# Side-chain substitutions in a minibinder against a DUF3426 domain

Target, a DUF3426 domain-containing protein from a Myxococcales bacterium: MRRCYARERLVDQFPVFGEDGFSKVGGLGPDAFRITLYRDAELASAAVDTTEIPGSPGEYRLGFTPDAAGIWEVEIAYVAGRQVYAEQYEVIEPVVVGSSRPPGQG

Starting 70-residue minibinder: NNAKAQLYQYLQKQFFKQMRKEIRQQRKLQEQQGGGNGYFSSEEERRRFYRRAYQQFKQQMREALERFMA

The site consists largely of β-strands, where target residues Y38, I71 and A86 lie among the acidic E73, E75 and E90. An adjoining loop presents D40, A41 and E42, just after the basic R39. The binder approaches with two helices, and the starting design is the first lead. All structures and binding effects described here, however plausible, are computed predictions rather than measurements.

## F16H

Binder F16, in helix 1, rests against target A86 and Q88. As I read the prediction, F16H is a large loss for binding. The variant cannot be placed reliably on the target, so its contacts are unknown. The smaller, more polar histidine probably covers this strand surface poorly.

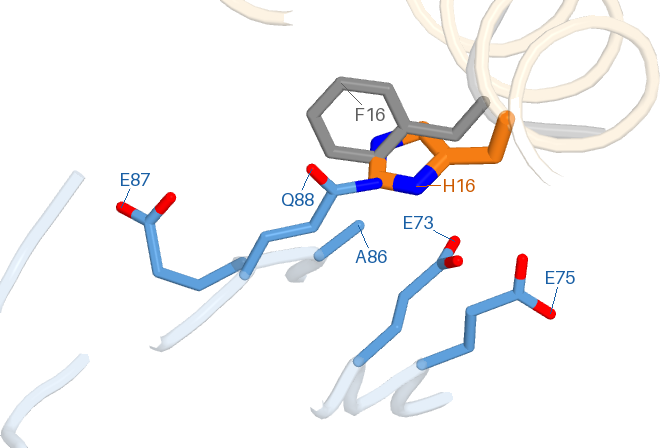
F16H near target E73, E75, A86, E87 and Q88, with the old side chain gray, the new one orange and target residues blue. Only one of the repeated predictions is pictured each time, with dashes for its possible hydrogen bonds; only those that persist from model to model count as bonds in the text.

## R20Y

Binder R20, in helix 1, lies against target Y38 and A41 and forms salt bridges with E73 and E75. Predicted affinity following R20Y turns out much lower. No dependable binding mode emerges. Tyrosine offers bulk but no positive charge, which likely leaves the glutamates without a partner.

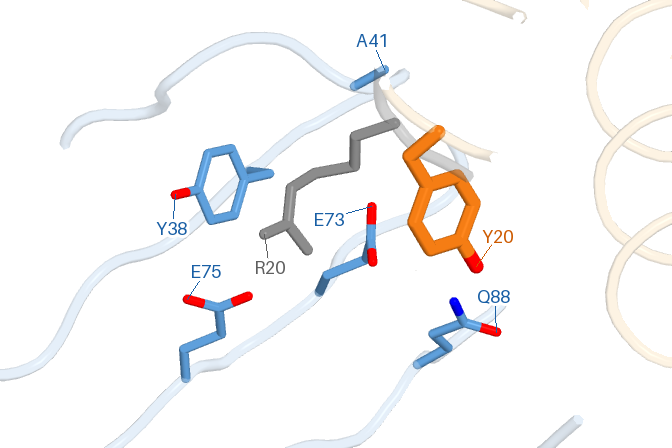
R20Y laid onto the earlier design's pose, with target Y38, A41, E73 and E75.

## R47H

Binder R47, in helix 2, touches target A69 and G70 and pairs with D40, but sits near the like-charged R39. In the R47H variant, the modelled interaction is strengthened, and this design becomes the current lead.

H47 stays against G70 and hydrogen-bonds to target E90. Binder E43 gains a salt bridge with R39, while binder R27 loses its bridge to target E42. Relieving the crowding of positive charge around R39 plausibly outweighs the lost pairings.

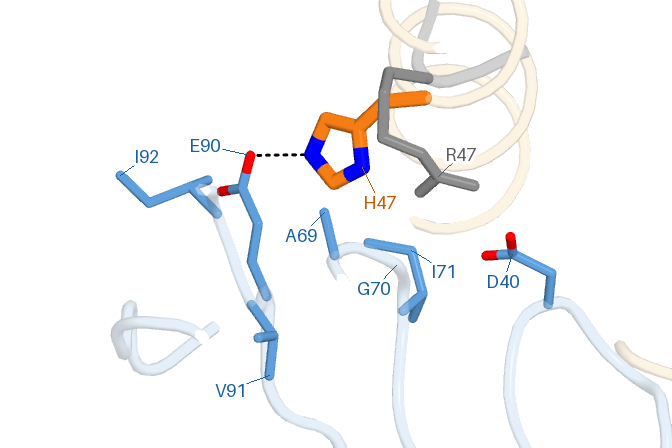
R47H with target D40, A69, G70 and E90.

## K13R/R24E

In helix 1, binder K13 touches target Q83, while binder R24 hydrogen-bonds to the A41 backbone and leans on E42. Introduce K13R/R24E and what you get is a steep decline in predicted binding. R13 adds a hydrogen bond to Q83, but E24 loses the backbone bond and brings negative charge close to E42. That repulsion is the likelier cause, although neither substitution is tested alone.

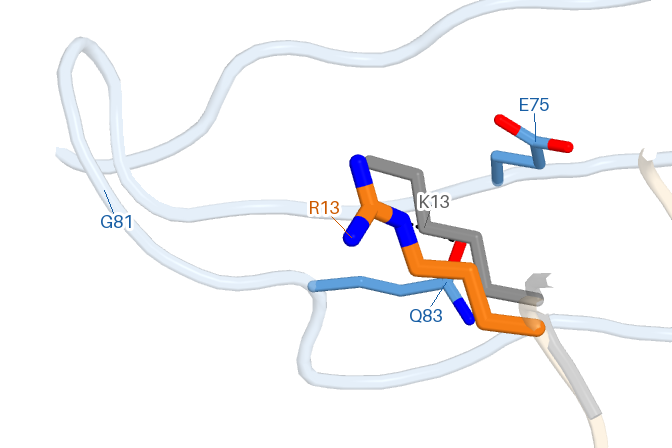
K13R with target E75, G81 and Q83.

## R20V/K58L

This variant replaces binder R20, the partner of target E73 and E75, and binder K58 in helix 2, which only grazes target M1, E87 and Q88. The computed affinity conferred by R20V/K58L trails that of the current lead by far. The complex has no trustworthy arrangement. Valine has neither the reach nor the charge of arginine, which may suffice as an explanation, but K58L could contribute.

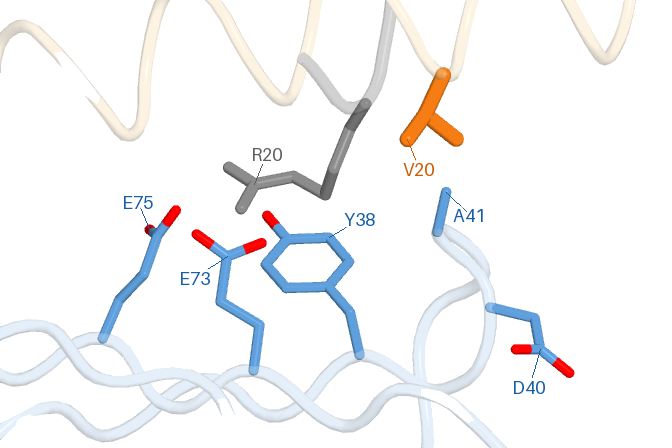
R20V with target Y38, A41, E73 and E75.

## K13Q/R20H

Here binder K13, beside target Q83, changes together with R20 and its bridges to the target glutamates. In the models, K13Q/R20H appears to compromise binding severely. Q13 still touches Q83, and H20 keeps Y38 and A41 and hydrogen-bonds to E73, but the salt bridges disappear. A largely neutral hydrogen-bonding group seems a poor replacement for the charge, though the effect of K13Q cannot be separated out.

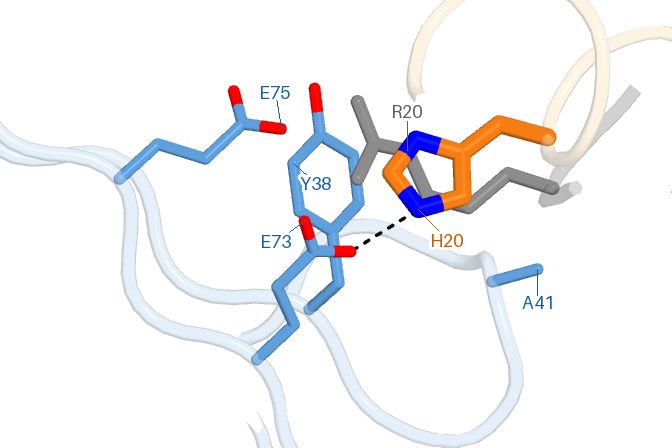
R20H with target Y38, A41, E73 and E75.

## R46K

Binder R46, in helix 2, forms a salt bridge with target D40 while lying near R39. To my eye, R46K is a predicted loss for binding. K46 keeps the bridge, yet binder E43 parts from R39, Y50 from D40, and Y54 from the target's A41 backbone. Despite new bonds from binder Q12 and R27, lysine apparently holds helix 2 against this loop less well than arginine's broad guanidinium group does.

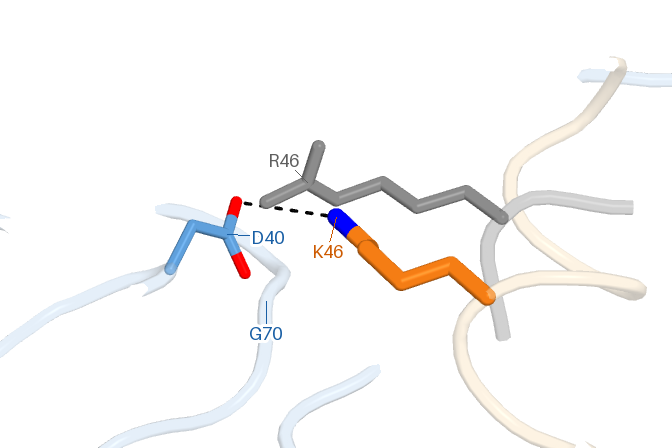
R46K with target D40 and G70, the old binder laid onto the new pose.

## Y54A

Binder Y54, in helix 2, lies against target I71, E73 and Q88 and hydrogen-bonds to E73 and the A41 backbone. Modelled affinity following Y54A turns out far lower. A54 touches only target M1. Alanine removes both the ring and the hydroxyl, and with them, presumably, a central link between the target's strands and its loop.

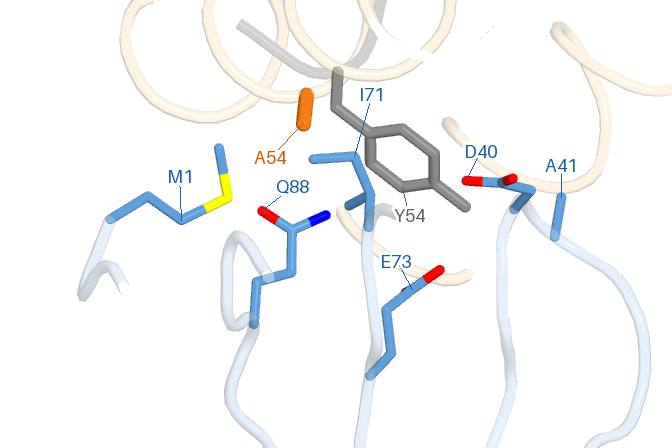
Y54A with target M1, A41, I71, E73 and Q88.

## R20W/H47N

Binder R20 engages target Y38, A41, E73 and E75, while binder H47 touches G70 and bonds to E90. In the R20W/H47N variant, the predicted interaction is greatly weakened. Its placement is too uncertain to assign contacts. Tryptophan, like the other replacements at position 20, lacks arginine's charge, so the result says little about asparagine at 47.

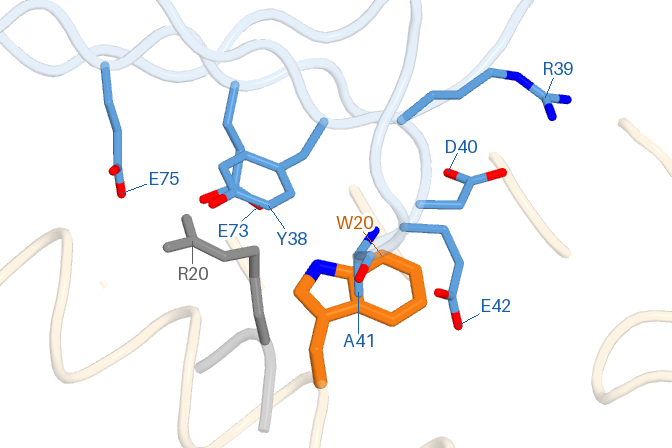
R20W laid onto the earlier design's pose, with target Y38, A41, E73 and E75.

## Q6K/F16W

In helix 1, binder Q6 only skirts the target near F17, E19 and G21, whereas binder F16 covers A86, E87 and Q88. Introduce Q6K/F16W and the result is a decline in computed binding. K6 gains a salt bridge with E19. W16 touches target Q83 and A86 but leaves E87 and Q88, and binder N2 loses target G21 and F22. The larger ring may unsettle helix 1, although either substitution could be responsible.

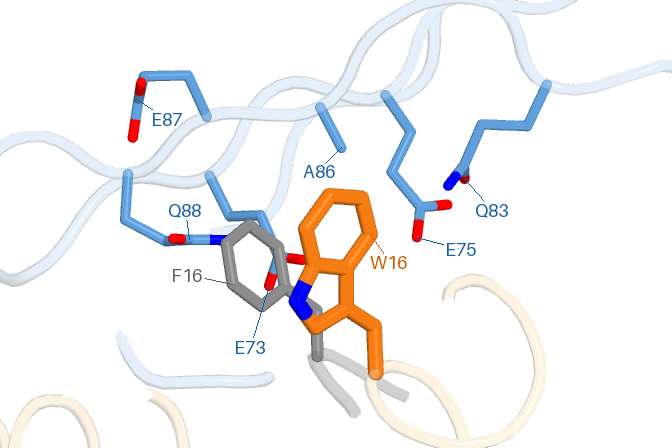
F16W with target Q83, A86, E87 and Q88.

## E43L

Binder E43, in helix 2, forms a salt bridge with target R39. The affinity expected from E43L falls far short of that of the current lead. L43 finds no lasting contact, and a restored bridge from binder R27 to target E42 does not compensate. The glutamate probably matters both as a partner for R39 and as a counterweight to nearby binder R46.

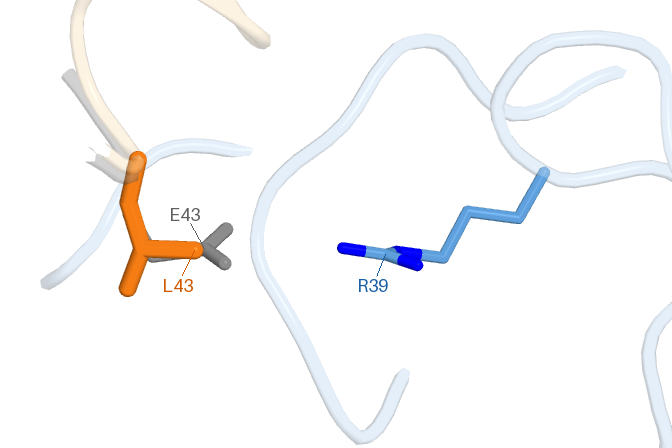
E43L with target R39.

## A5Y/R67E

Neither binder A5, in helix 1, nor R67, in helix 2, touches the target consistently. According to the calculations, A5Y/R67E appears to boost binding, and it is carried forward with R47H as the current lead.

Y5 reaches target P15 and F17, while E67 makes no stable contact. Binder Q6 now meets target Q83, Q12 bonds to the A86 backbone, and K13 moves from Q83 to V84, although R20 loses its bridge to E75. Aromatic burial against proline and phenylalanine is the natural explanation, but an indirect contribution from R67E remains possible.

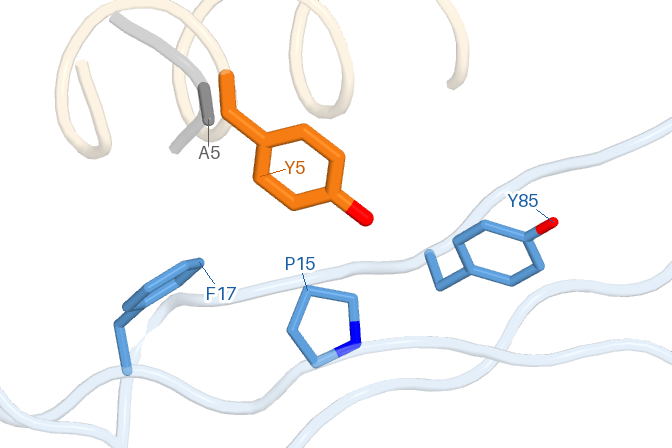
A5Y with target P15, F17 and Y85.

## N2E/R46Y

Binder N2, at the start of helix 1, touches target F17 and G21 and hydrogen-bonds to the G21 backbone; binder R46 pairs with D40. As I see it, N2E/R46Y is a major predicted loss for binding. E2 adds contact with target F22 but loses the backbone bond. Y46 touches D40 without a salt bridge, and binder E43 now lies near that like-charged aspartate. Both substitutions sacrifice a polar interaction, so either may account for the drop.

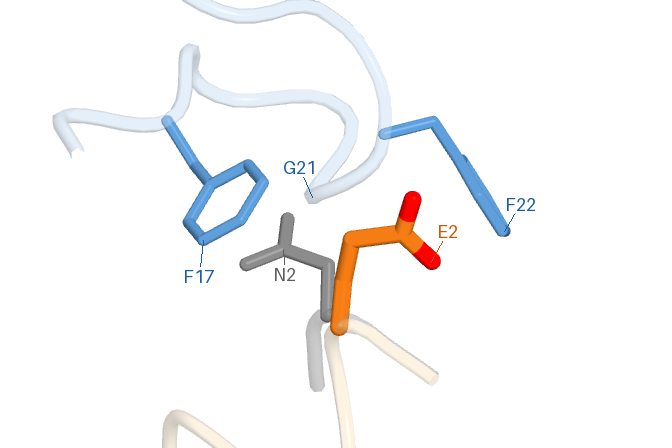
N2E with target F17, G21 and F22.

## Y54Q

Binder Y54 still spans target A41, I71, E73 and Q88. Computed affinity following Y54Q turns out much lower. Q54 touches target M1 and hydrogen-bonds to Q88, but gives up the bonds to A41 and E73, while binder H47 and Y50 lose G70 and D40, respectively. Together with Y54A, this suggests that the position needs a long, rigid ring with a polar tip.

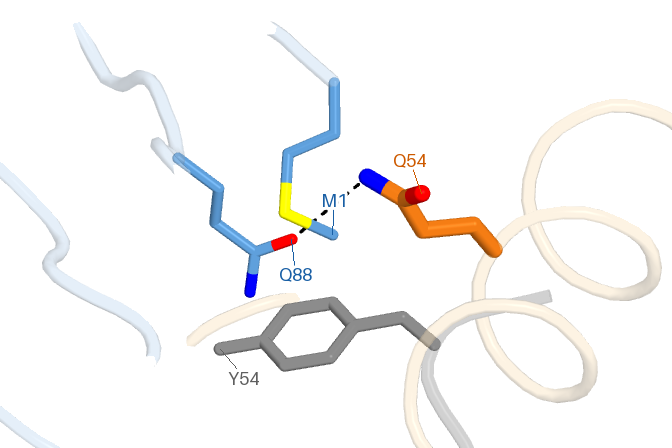
Y54Q with target M1 and Q88, the old binder laid onto the new pose.

## R46K

Binder R46, paired with target D40, is now changed to lysine in the lead containing A5Y/R67E. In this R46K variant, the modelled interaction is weakened. The salt bridge survives, but binder Y50 again leaves D40 and Y54 again loses its bond to the A41 backbone. The recurrence supports the inference that arginine's shape matters as well as its charge.

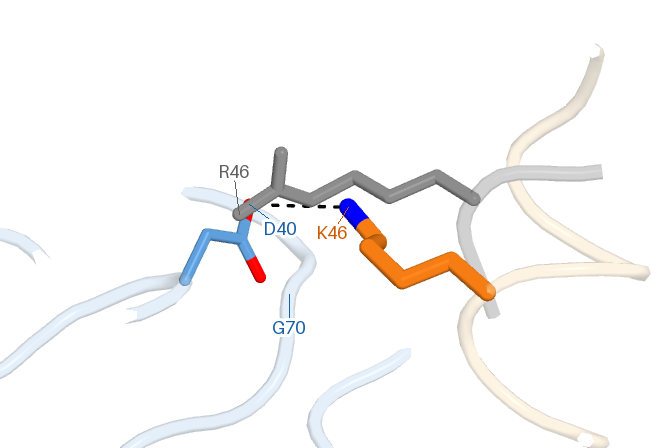
R46K with target D40 and G70, the old binder laid onto the new pose.

## K13H/Y50R

Binder K13 lies against target E75 and V84, and binder Y50, in helix 2, against D40. Introduce K13H/Y50R and what follows is a sharp decline in predicted binding. H13 hydrogen-bonds to E75 and adds contact with A86, while R50 forms a salt bridge with D40. Binder Q6 and Q9 lose target Q83 and V84. The contacts do not readily explain so large a drop, and neither substitution is isolated.

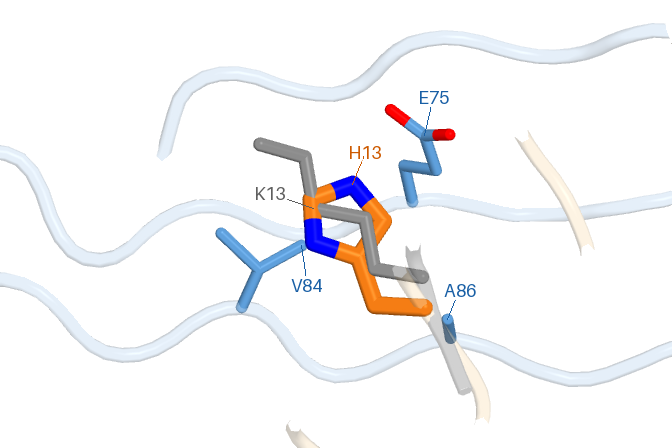
K13H with target E75, V84 and A86.

## The resulting design

The best design combines A5Y/R47H/R67E. It is predicted to bind better than the starting design, with a confidently modelled interface.

Its sequence: NNAKYQLYQYLQKQFFKQMRKEIRQQRKLQEQQGGGNGYFSSEEERHRFYRRAYQQFKQQMREALEEFMA

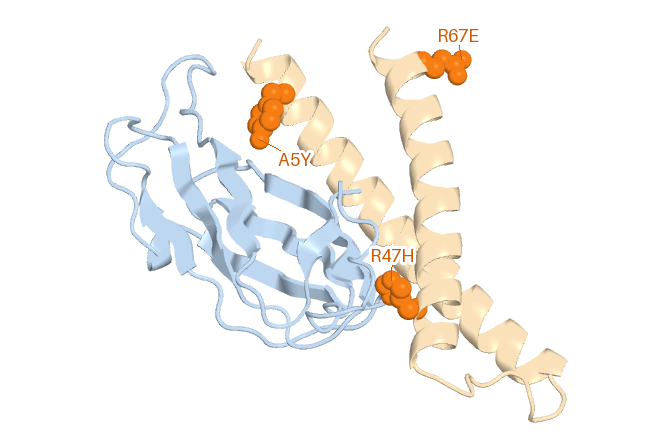
The final complex, with the target pale blue, the binder pale orange and side chains that differ from the start as orange spheres.

## What the target wants from a binder

The predictions favor a core of three binder residues: arginine at 20 to cover target Y38 and pair with E73, tyrosine at 54 to link I71, E73 and Q88 with the A41 backbone, and phenylalanine at 16 over A86 to Q88.

Around target R39 and D40, they favor balanced charge on the binder: glutamate at 43, arginine rather than lysine at 46, and histidine rather than arginine at 47, where it reaches target E90. Tyrosine at binder position 5 seems to extend the interface onto target P15 and F17, though it is tested only alongside R67E.

The models argue against removing the charge at 20 or 43, shrinking Y54, or making position 16 more polar. Less directly, they discourage an acid at binder position 24, beside target E42. A new salt bridge is no guarantee of better predicted binding, since several variants gain one and still fall behind.